Editing a nanobody against the Amycolatopsis glycerol operon regulatory protein

The starting design is a nanobody (VHH) that lays its CDR3 along a strand of the target, the glycerol operon regulatory protein from Amycolatopsis. Every structure and binding outcome here comes from computation rather than experiment.

Target sequence: MREPLGGRGVLEGAFALLEALNEHGGQAGLTQLVRATGLPKTTVHRLLEQLADLGAVERADRNYRIGSRVFRLGRFWQPELRDLAKEWLPVLSARMRVSLVLVVPREGRALVAAGAVLPSDDVPVWPGSPLPPGTAAGRLLAAHHAALAEPDADALEIRSAGYAAESETITAGLGCAAVGIRTPDGRVGAALAAVLPARRDPLSAVAGLARTARSFSAALAEYSQPNRAG

Starting design: QVQLQESGGGLVQPGGSLRLSCAASGFTVSDQSMYWVRQAPEKGLEWVSTILSSDGRKYYKDSVKGRFTVSRDNAKNTLYLQMNSLKPEDAAQYYCAAVFDDGDIYREYRGQGTQVTVSS

The two are predicted to dock like this:
Amino acid sequence: MREPLGGRGVLEGAFALLEALNEHGGQAGLTQLVRATGLPKTTVHRLLEQLADLGAVERADRNYRIGSRVFRLGRFWQPELRDLAKEWLPVLSARMRVSLVLVVPREGRALVAAGAVLPSDDVPVWPGSPLPPGTAAGRLLAAHHAALAEPDADALEIRSAGYAAESETITAGLGCAAVGIRTPDGRVGAALAAVLPARRDPLSAVAGLARTARSFSAALAEYSQPNRAG
Amino acid sequence: QVQLQESGGGLVQPGGSLRLSCAASGFTVSDQSMYWVRQAPEKGLEWVSTILSSDGRKYYKDSVKGRFTVSRDNAKNTLYLQMNSLKPEDAAQYYCAAVFDDGDIYREYRGQGTQVTVSS
């Protein structure tokens, strides 16, 4: 039973509605939102009116959609990584002929920060979306971040090898390999993952990923220096 | 709408030359990094060459360096691939491609391709 009292209940409900809109492509009707959240219809309607008054949702005909305030507030999530990804990911994806996904450990989850997707790979990613823990990127980040998973033998092997890989464990027809990116604090603070057809060996991408990750890590260190011009 | 139309393929003897063209519409070729990729029958796509939007630097797959040259003509909004000293292993469907930003997800768009056949 959901708690209707206190600010947490209202805030949780409001964010559940925003998440439901995101899961429906940024727009959904009242009935869809009631179904997706499990909240009473009167609660959903009241929260949507409050979110609309705040600019977090907008009415669009008979639907509700993500409002401009959410867009404006989200622009500062992971700005250094996203700026560097804009420059590097498309070029490297084209050269390697793999889809690339940049992933960060946040809030006990592995979240997508950016990607470069080839048309043949059908990789359904968007910024902020969580990745399953069994993905190569998820396993790599979990090996370096206890908040995502307890250390185990898989984690020790990944830390020793410097990469994680899987083939058809998550999606039939696809394989993945991932390597760590060092953030300026010296930790493995992000993962760079390749997604490719399973008929290709995911390990074939590891050397190229590792070279890219070293360059990306160096670029991040330059970005964060206090006296950087620019 | 973004469109990429490749042309200039055909049959050539080993050692011969072809120039492929990729006419672009819906965007300016100098604003996007652009690529040539190729696919032989029953094989995956293979990267051939890139030209960067930022500074025009050019990159080539090792097996084509010195034989292929990528270029663009901004006035005609067209990307080119000059292919010299063609070998049987170069026979493939050739595609040009550009990459577009879809909310920090960078998506590749390709044309329909043009066929290059190399036979003696």

Numbering is sequential along each chain, not by an antibody scheme. Binder Asp104, Tyr106 and Glu108 make backbone hydrogen bonds to the target strand at Gly115 and Val117, while binder Ile105 covers a hydrophobic patch. Salt bridges to target Arg82 and Arg97 flank this pairing. Binder Tyr35, Trp47 and Tyr59 rest against a neighbouring helix.

1. The edit is Glu108Gln. Binder Glu108 forms the salt bridge with target Arg97, pairs with the backbone of target Val117 and lies against target Leu118 and Pro119. The predicted effect is strongly negative, and the starting design remains the working design. No reliable pose emerges. Glutamine is similar in size but neutral, so the charge probably matters.

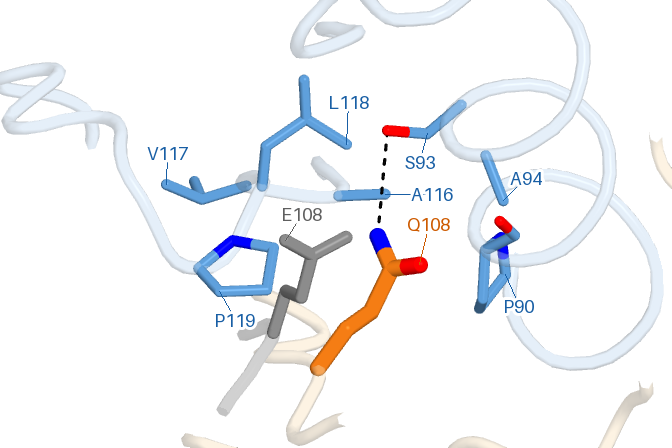
Glu108Gln, with the old side chain gray, the new one orange and target residues, including Val117, Leu118 and Pro119, blue. The close-ups each come from a single predicted structure, whose polar contacts are dashed; the description keeps to bonds found in a majority of the models.

2. This design combines Tyr35Trp, Tyr59Arg, Asp104Tyr and Ile105Phe. The two tyrosines touch the target helix, Asp104 pairs with target Arg82, and Ile105 contacts target Ala114, Val117, Val125, Trp126 and Pro127. Predicted affinity is much lower. The binder cannot be placed with confidence; added bulk or the lost salt bridge could be responsible, but no edit is isolated.

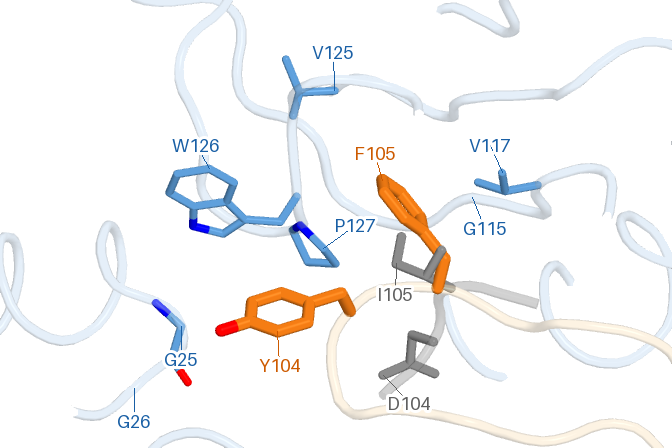
Ile105Phe and Asp104Tyr with target Gly115, Val117, Val125, Trp126 and Pro127.

3. The edits are Tyr59Glu, Ile105Val, Tyr106Leu and Arg107Phe. Tyr59 meets target Arg95, Ile105 covers the hydrophobic patch, Tyr106 lies against target Lys86, Pro90 and Ala116, and Arg107 grazes target Val117 and Val125. The set is predicted to be highly deleterious. Its pose is uncertain, perhaps because smaller side chains at 105 and 106 fill the interface poorly.

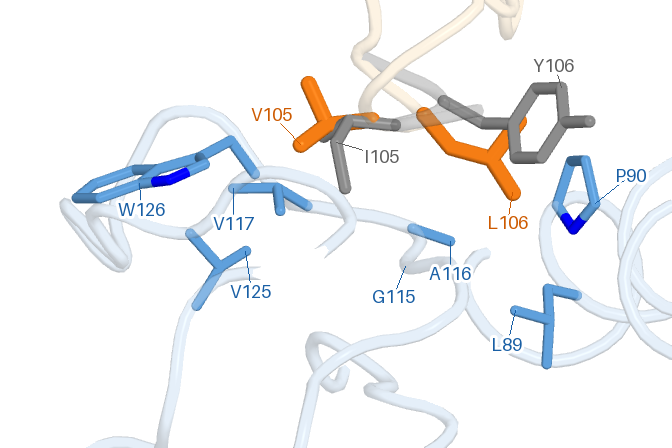
Tyr106Leu and Ile105Val overlaid on the earlier pose, with target Pro90, Ala116, Val117 and Trp126.

4. Gly103Tyr adds a side chain where CDR3 only brushes target Pro127. Predicted affinity is higher, and this becomes the working design. Tyr103 makes just light contact with target Phe71 and Pro127, which explains little. Replacing a flexible glycine may steady the loop.

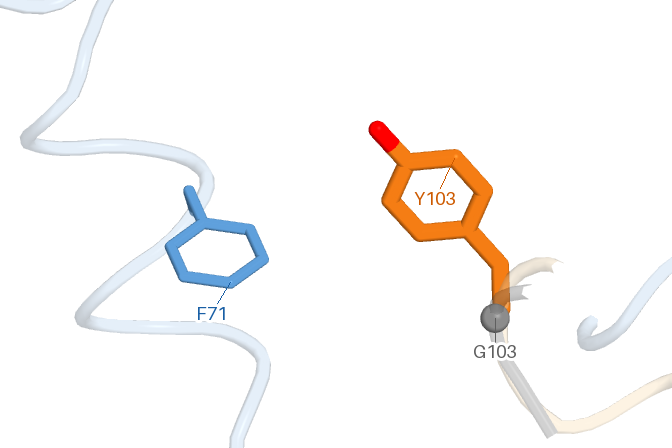
Gly103Tyr with target Phe71.

5. Tyr35Leu, Val99Phe, Arg107Phe and Glu108Gln come together. Tyr35 touches target Ala94, Val99 touches target Pro90, Arg107 skims the hydrophobic patch, and Glu108 holds its salt bridge. The predicted effect is strongly negative, with no dependable pose. Glu108Gln was damaging alone and may be sufficient to explain this.

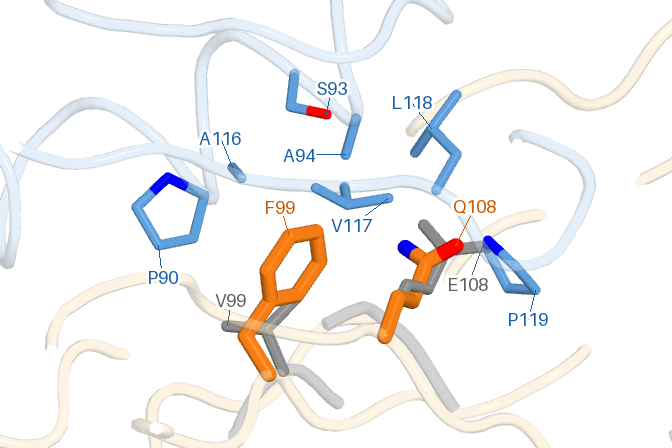
Glu108Gln and Val99Phe with target Pro90, Ala94, Val117 and Pro119.

6. Arg107Leu replaces a residue in marginal contact with target Val117 and Val125. Predicted affinity is far lower. Leu107 still grazes target Val117, and so small a change in contacts does not explain the loss. Arginine may support the conformation of CDR3.

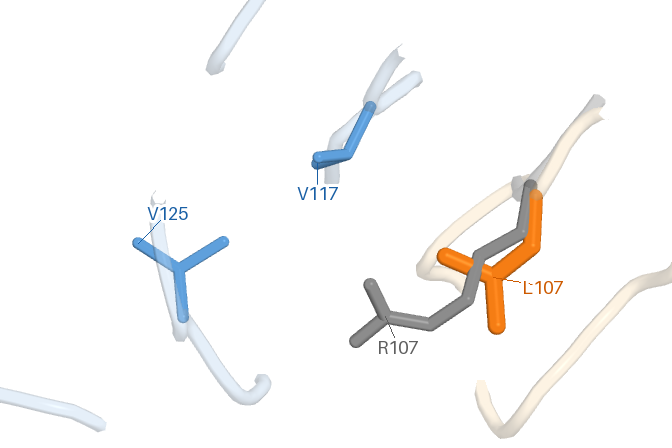
Arg107Leu with target Val117 and Val125.

7. Glu108Met puts a flexible, nonpolar side chain in place of the partner of target Arg97. The edit is predicted to be deleterious. The pose shifts: Met108 settles against target Pro90 and Val91, and binder Arg107 against target Val117, while binder Tyr35 and Trp47 lose their helix contacts. The new packing apparently cannot make up for these losses and the missing salt bridge and backbone bond at 108.

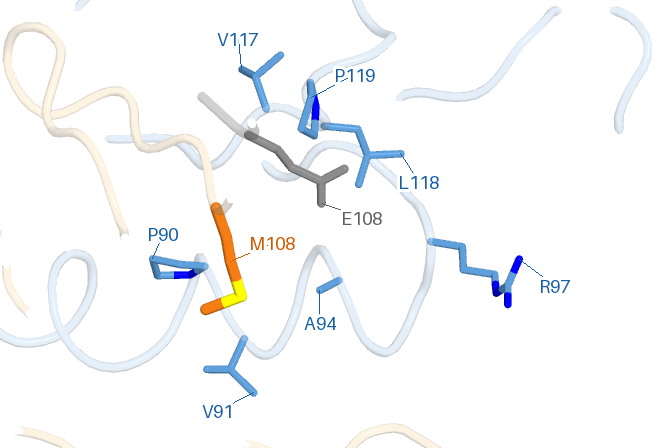
Glu108Met with target Pro90, Val91, Ala94 and Arg97.

8. Glu108Tyr puts an aromatic ring where glutamate contacts target Arg97, Val117 and Pro119. Predicted affinity is much lower, and the binder finds no convincing placement. A neutral hydroxyl is probably a poor substitute for the carboxylate.

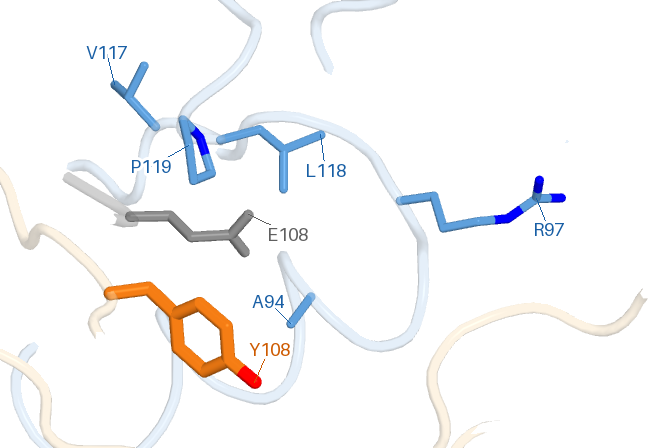
Glu108Tyr with target Arg97, Val117, Leu118 and Pro119.

9. Ile105Tyr, Tyr106Trp, Arg107Asp and Glu108Trp rewrite the stretch that follows the target strand and reaches target Arg97. The combination is predicted to be severely deleterious. No trustworthy pose results. Three larger side chains, a reversed charge and a lost salt bridge are all plausible causes.

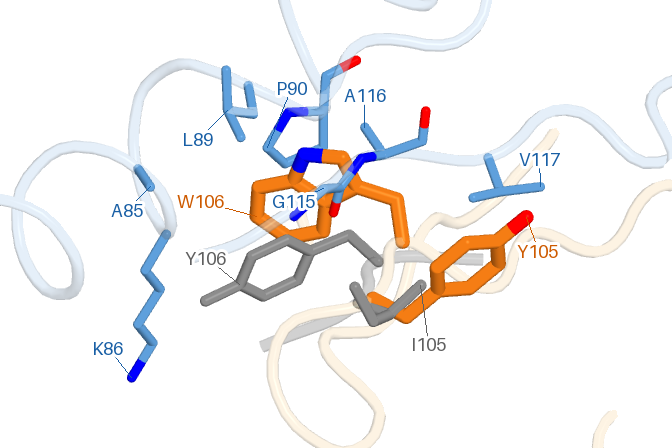
Tyr106Trp and Ile105Tyr overlaid on the earlier pose, with target Lys86, Pro90, Ala116 and Val117.

10. Glu108Asp shortens the side chain that pairs with target Arg97 by one methylene, keeping its charge. The predicted effect is strongly negative, and the pose is unresolved. Charge alone seems insufficient; the position probably needs glutamate's reach as well.

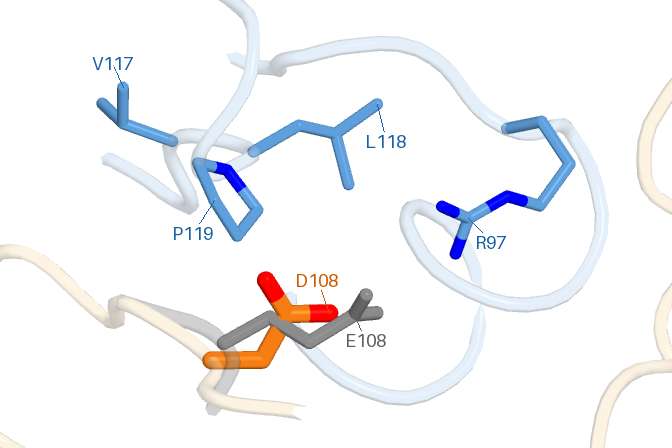
Glu108Asp with target Arg97, Val117, Leu118 and Pro119.

11. This design combines Ser33Asn, Tyr35Asp, Asp55Ser and Asp104Gly. Ser33 and Asp55 have no persistent target contact, Tyr35 touches target Ala94, and Asp104 contacts target Ala114 and pairs with target Arg82. The predicted effect is positive, and all four edits enter the working design. Asn33 brushes target Pro90, and Asp35 only grazes target Ala94. Gly104 gives up the salt bridge but keeps its backbone bond to target Gly115, which binder Ile105 now also touches. Binder Tyr103 gains a backbone hydrogen bond to target Arg82, while binder Val99 leaves target Pro90. The loop may seat better, though no single edit can be credited.

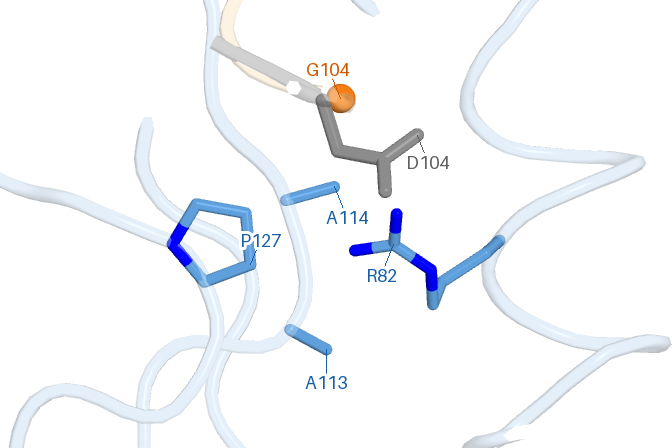
Asp104Gly with target Arg82, Ala113, Ala114 and Pro127.

12. Ser53Gly removes a CDR2 side chain that has no lasting contact with the target. It is predicted to be beneficial and joins the working design. Gly53 also stays clear of the target, but binder Val37 regains a contact with target Arg97. The benefit is presumably indirect.

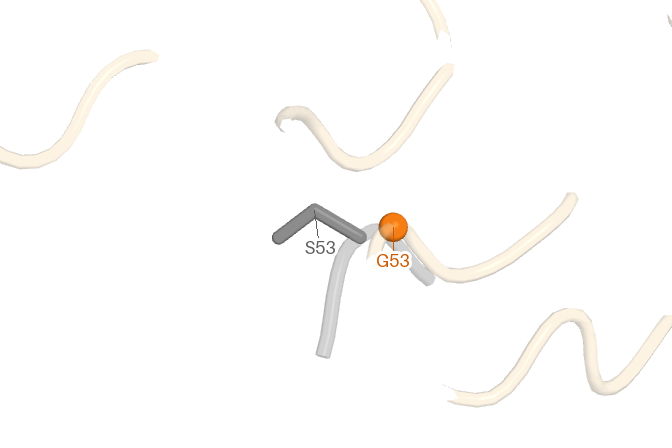
Ser53Gly, with no target residue close enough to be drawn.

13. The edits are Asn33Ser, Asp35Tyr, Ser55Gly and Tyr103Gly. Asn33 and Asp35 skim the target helix, Ser55 has no stable contact, and Tyr103 lightly touches target Phe71, Arg82 and Pro127. Predicted affinity is lower. Binder Tyr35 and Val99 recover their contacts with target Ala94 and Pro90, respectively, so lost packing is an unlikely cause. The return to glycine at 103 may contribute.

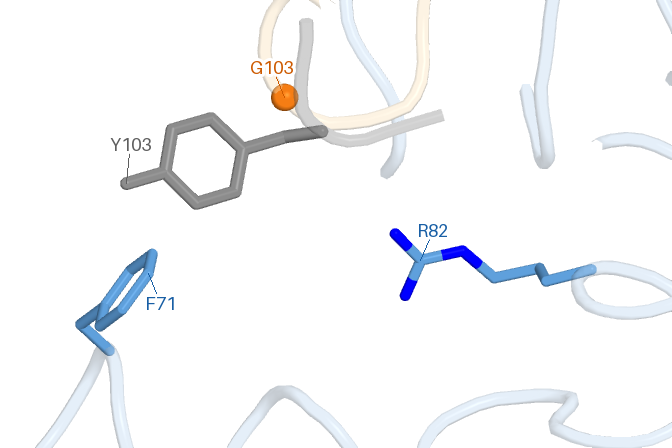
Tyr103Gly with target Phe71 and Arg82.

14. Glu108Phe sets a nonpolar ring where glutamate engages target Arg97 and Val117 through Pro119. The edit is predicted to be highly deleterious and leaves no credible pose. As with tyrosine, lost charge and added bulk are the likely reasons.

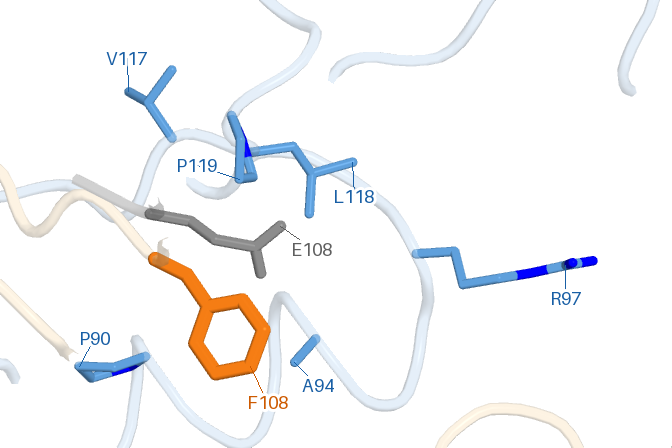
Glu108Phe with target Ala94, Arg97, Val117 and Pro119.

15. Tyr59Asn, Tyr106Ser, Arg107Ile and Glu108Gln come together. Tyr59 no longer has a consistent target contact and Arg107 has only faint ones, while Tyr106 spans target Lys86, Pro90 and Ala116, and Glu108 pairs with target Arg97. Predicted affinity is far lower, and the placement is unreliable. Losing the ring at 106 may compound the loss of charge at 108.

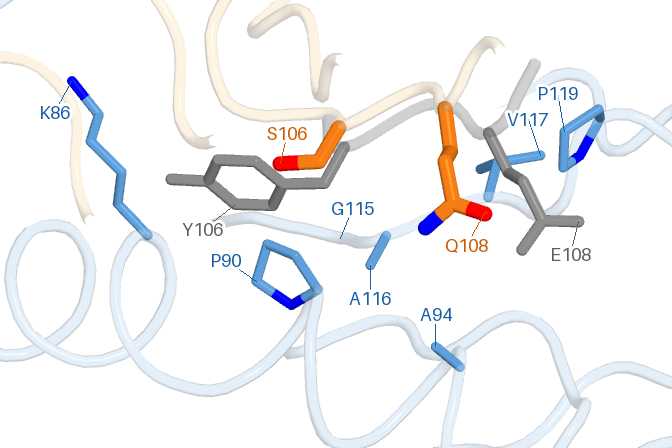
Tyr106Ser and Glu108Gln with target Lys86, Pro90, Ala116 and Val117.

16. Asp35Tyr restores the starting residue where aspartate grazes target Ala94. The predicted effect is strongly negative. Tyr35 lies against target Ala94 and hydrogen-bonds to the backbone of target Pro90, so the contacts do not explain the result. In this background, a small or acidic residue may fit better near target Arg95 and Arg97. Design 13 includes the same edit with a milder loss, suggesting that context matters.

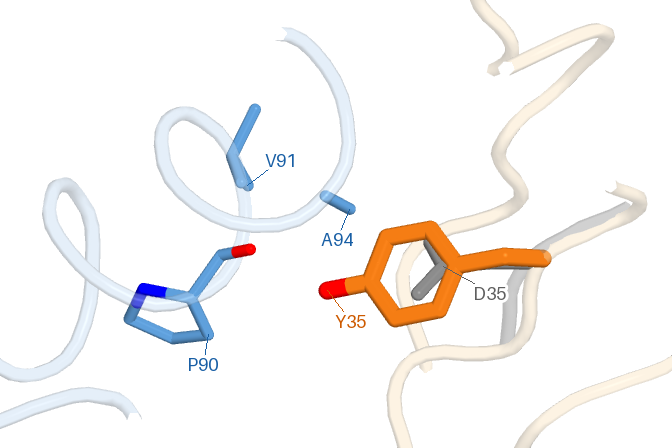
Asp35Tyr with target Pro90, Val91 and Ala94.

17. Tyr103Val swaps the ring that skims target Phe71, Arg82 and Pro127 for a small branched side chain. The edit is predicted to be neutral, and the working design keeps tyrosine. Val103 makes a backbone hydrogen bond to target Arg82, and binder Trp47 gains contact with target Arg97. The ring seems dispensable, consistent with either side chain steadying the loop.

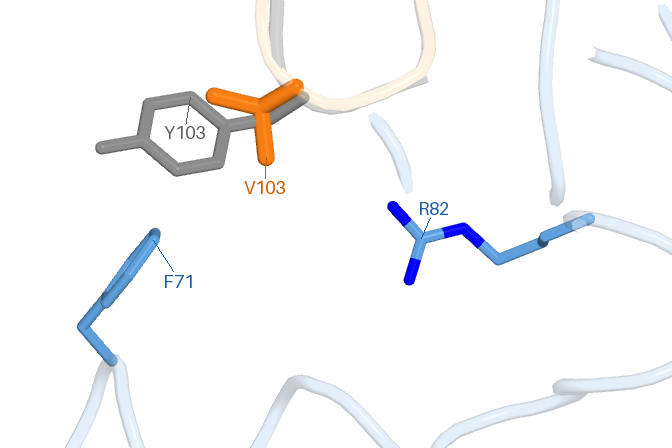
Tyr103Val with target Phe71 and Arg82.

The best overall is design 12, carrying Ser33Asn, Tyr35Asp, Ser53Gly, Asp55Ser, Gly103Tyr and Asp104Gly. Its predicted affinity is much higher than that of the starting design, and its interface is modelled with confidence.

Final design: QVQLQESGGGLVQPGGSLRLSCAASGFTVSDQNMDWVRQAPEKGLEWVSTILGSSGRKYYKDSVKGRFTVSRDNAKNTLYLQMNSLKPEDAAQYYCAAVFDDYGIYREYRGQGTQVTVSS

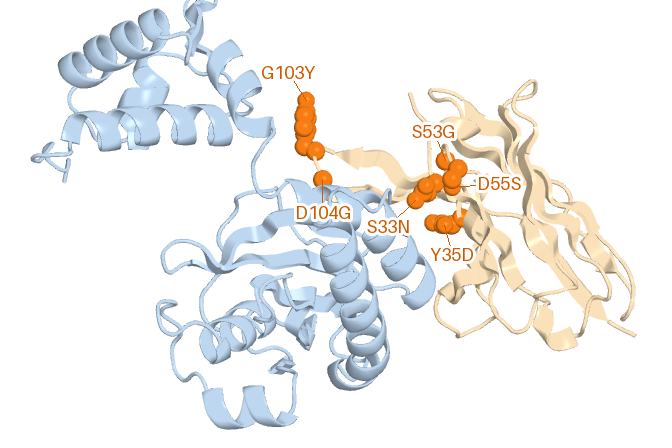
The whole final complex, with the target pale blue, the binder pale orange and side chains that differ from the start as orange spheres.

Against this target, the predictions favor a CDR3 whose backbone pairs with target Gly115 and Val117 through binder positions 104, 106 and 108. The clearest preference is for glutamate at 108, probably because it has both the charge and the length to meet target Arg97. Binder Ile105 supplies a branched hydrophobic side chain for the patch around target Trp126, and binder Tyr106 a ring between helix and strand, although neither is edited alone. Framework Val37 and Trp47 add nonpolar contacts with target Ala94, Arg95 and Arg97. Binder Arg110 sits close to target Arg97, a possible repulsion that is untested.

Around this core, the predictions favor aspartate at binder position 35, glycine at 53, tyrosine or valine at 103 and arginine at 107, and they tolerate glycine at 104 alongside its companion edits. They disfavor replacing Glu108, putting leucine at 107, returning tyrosine to 35 in the final background, and changing several residues from 105 to 108 at once.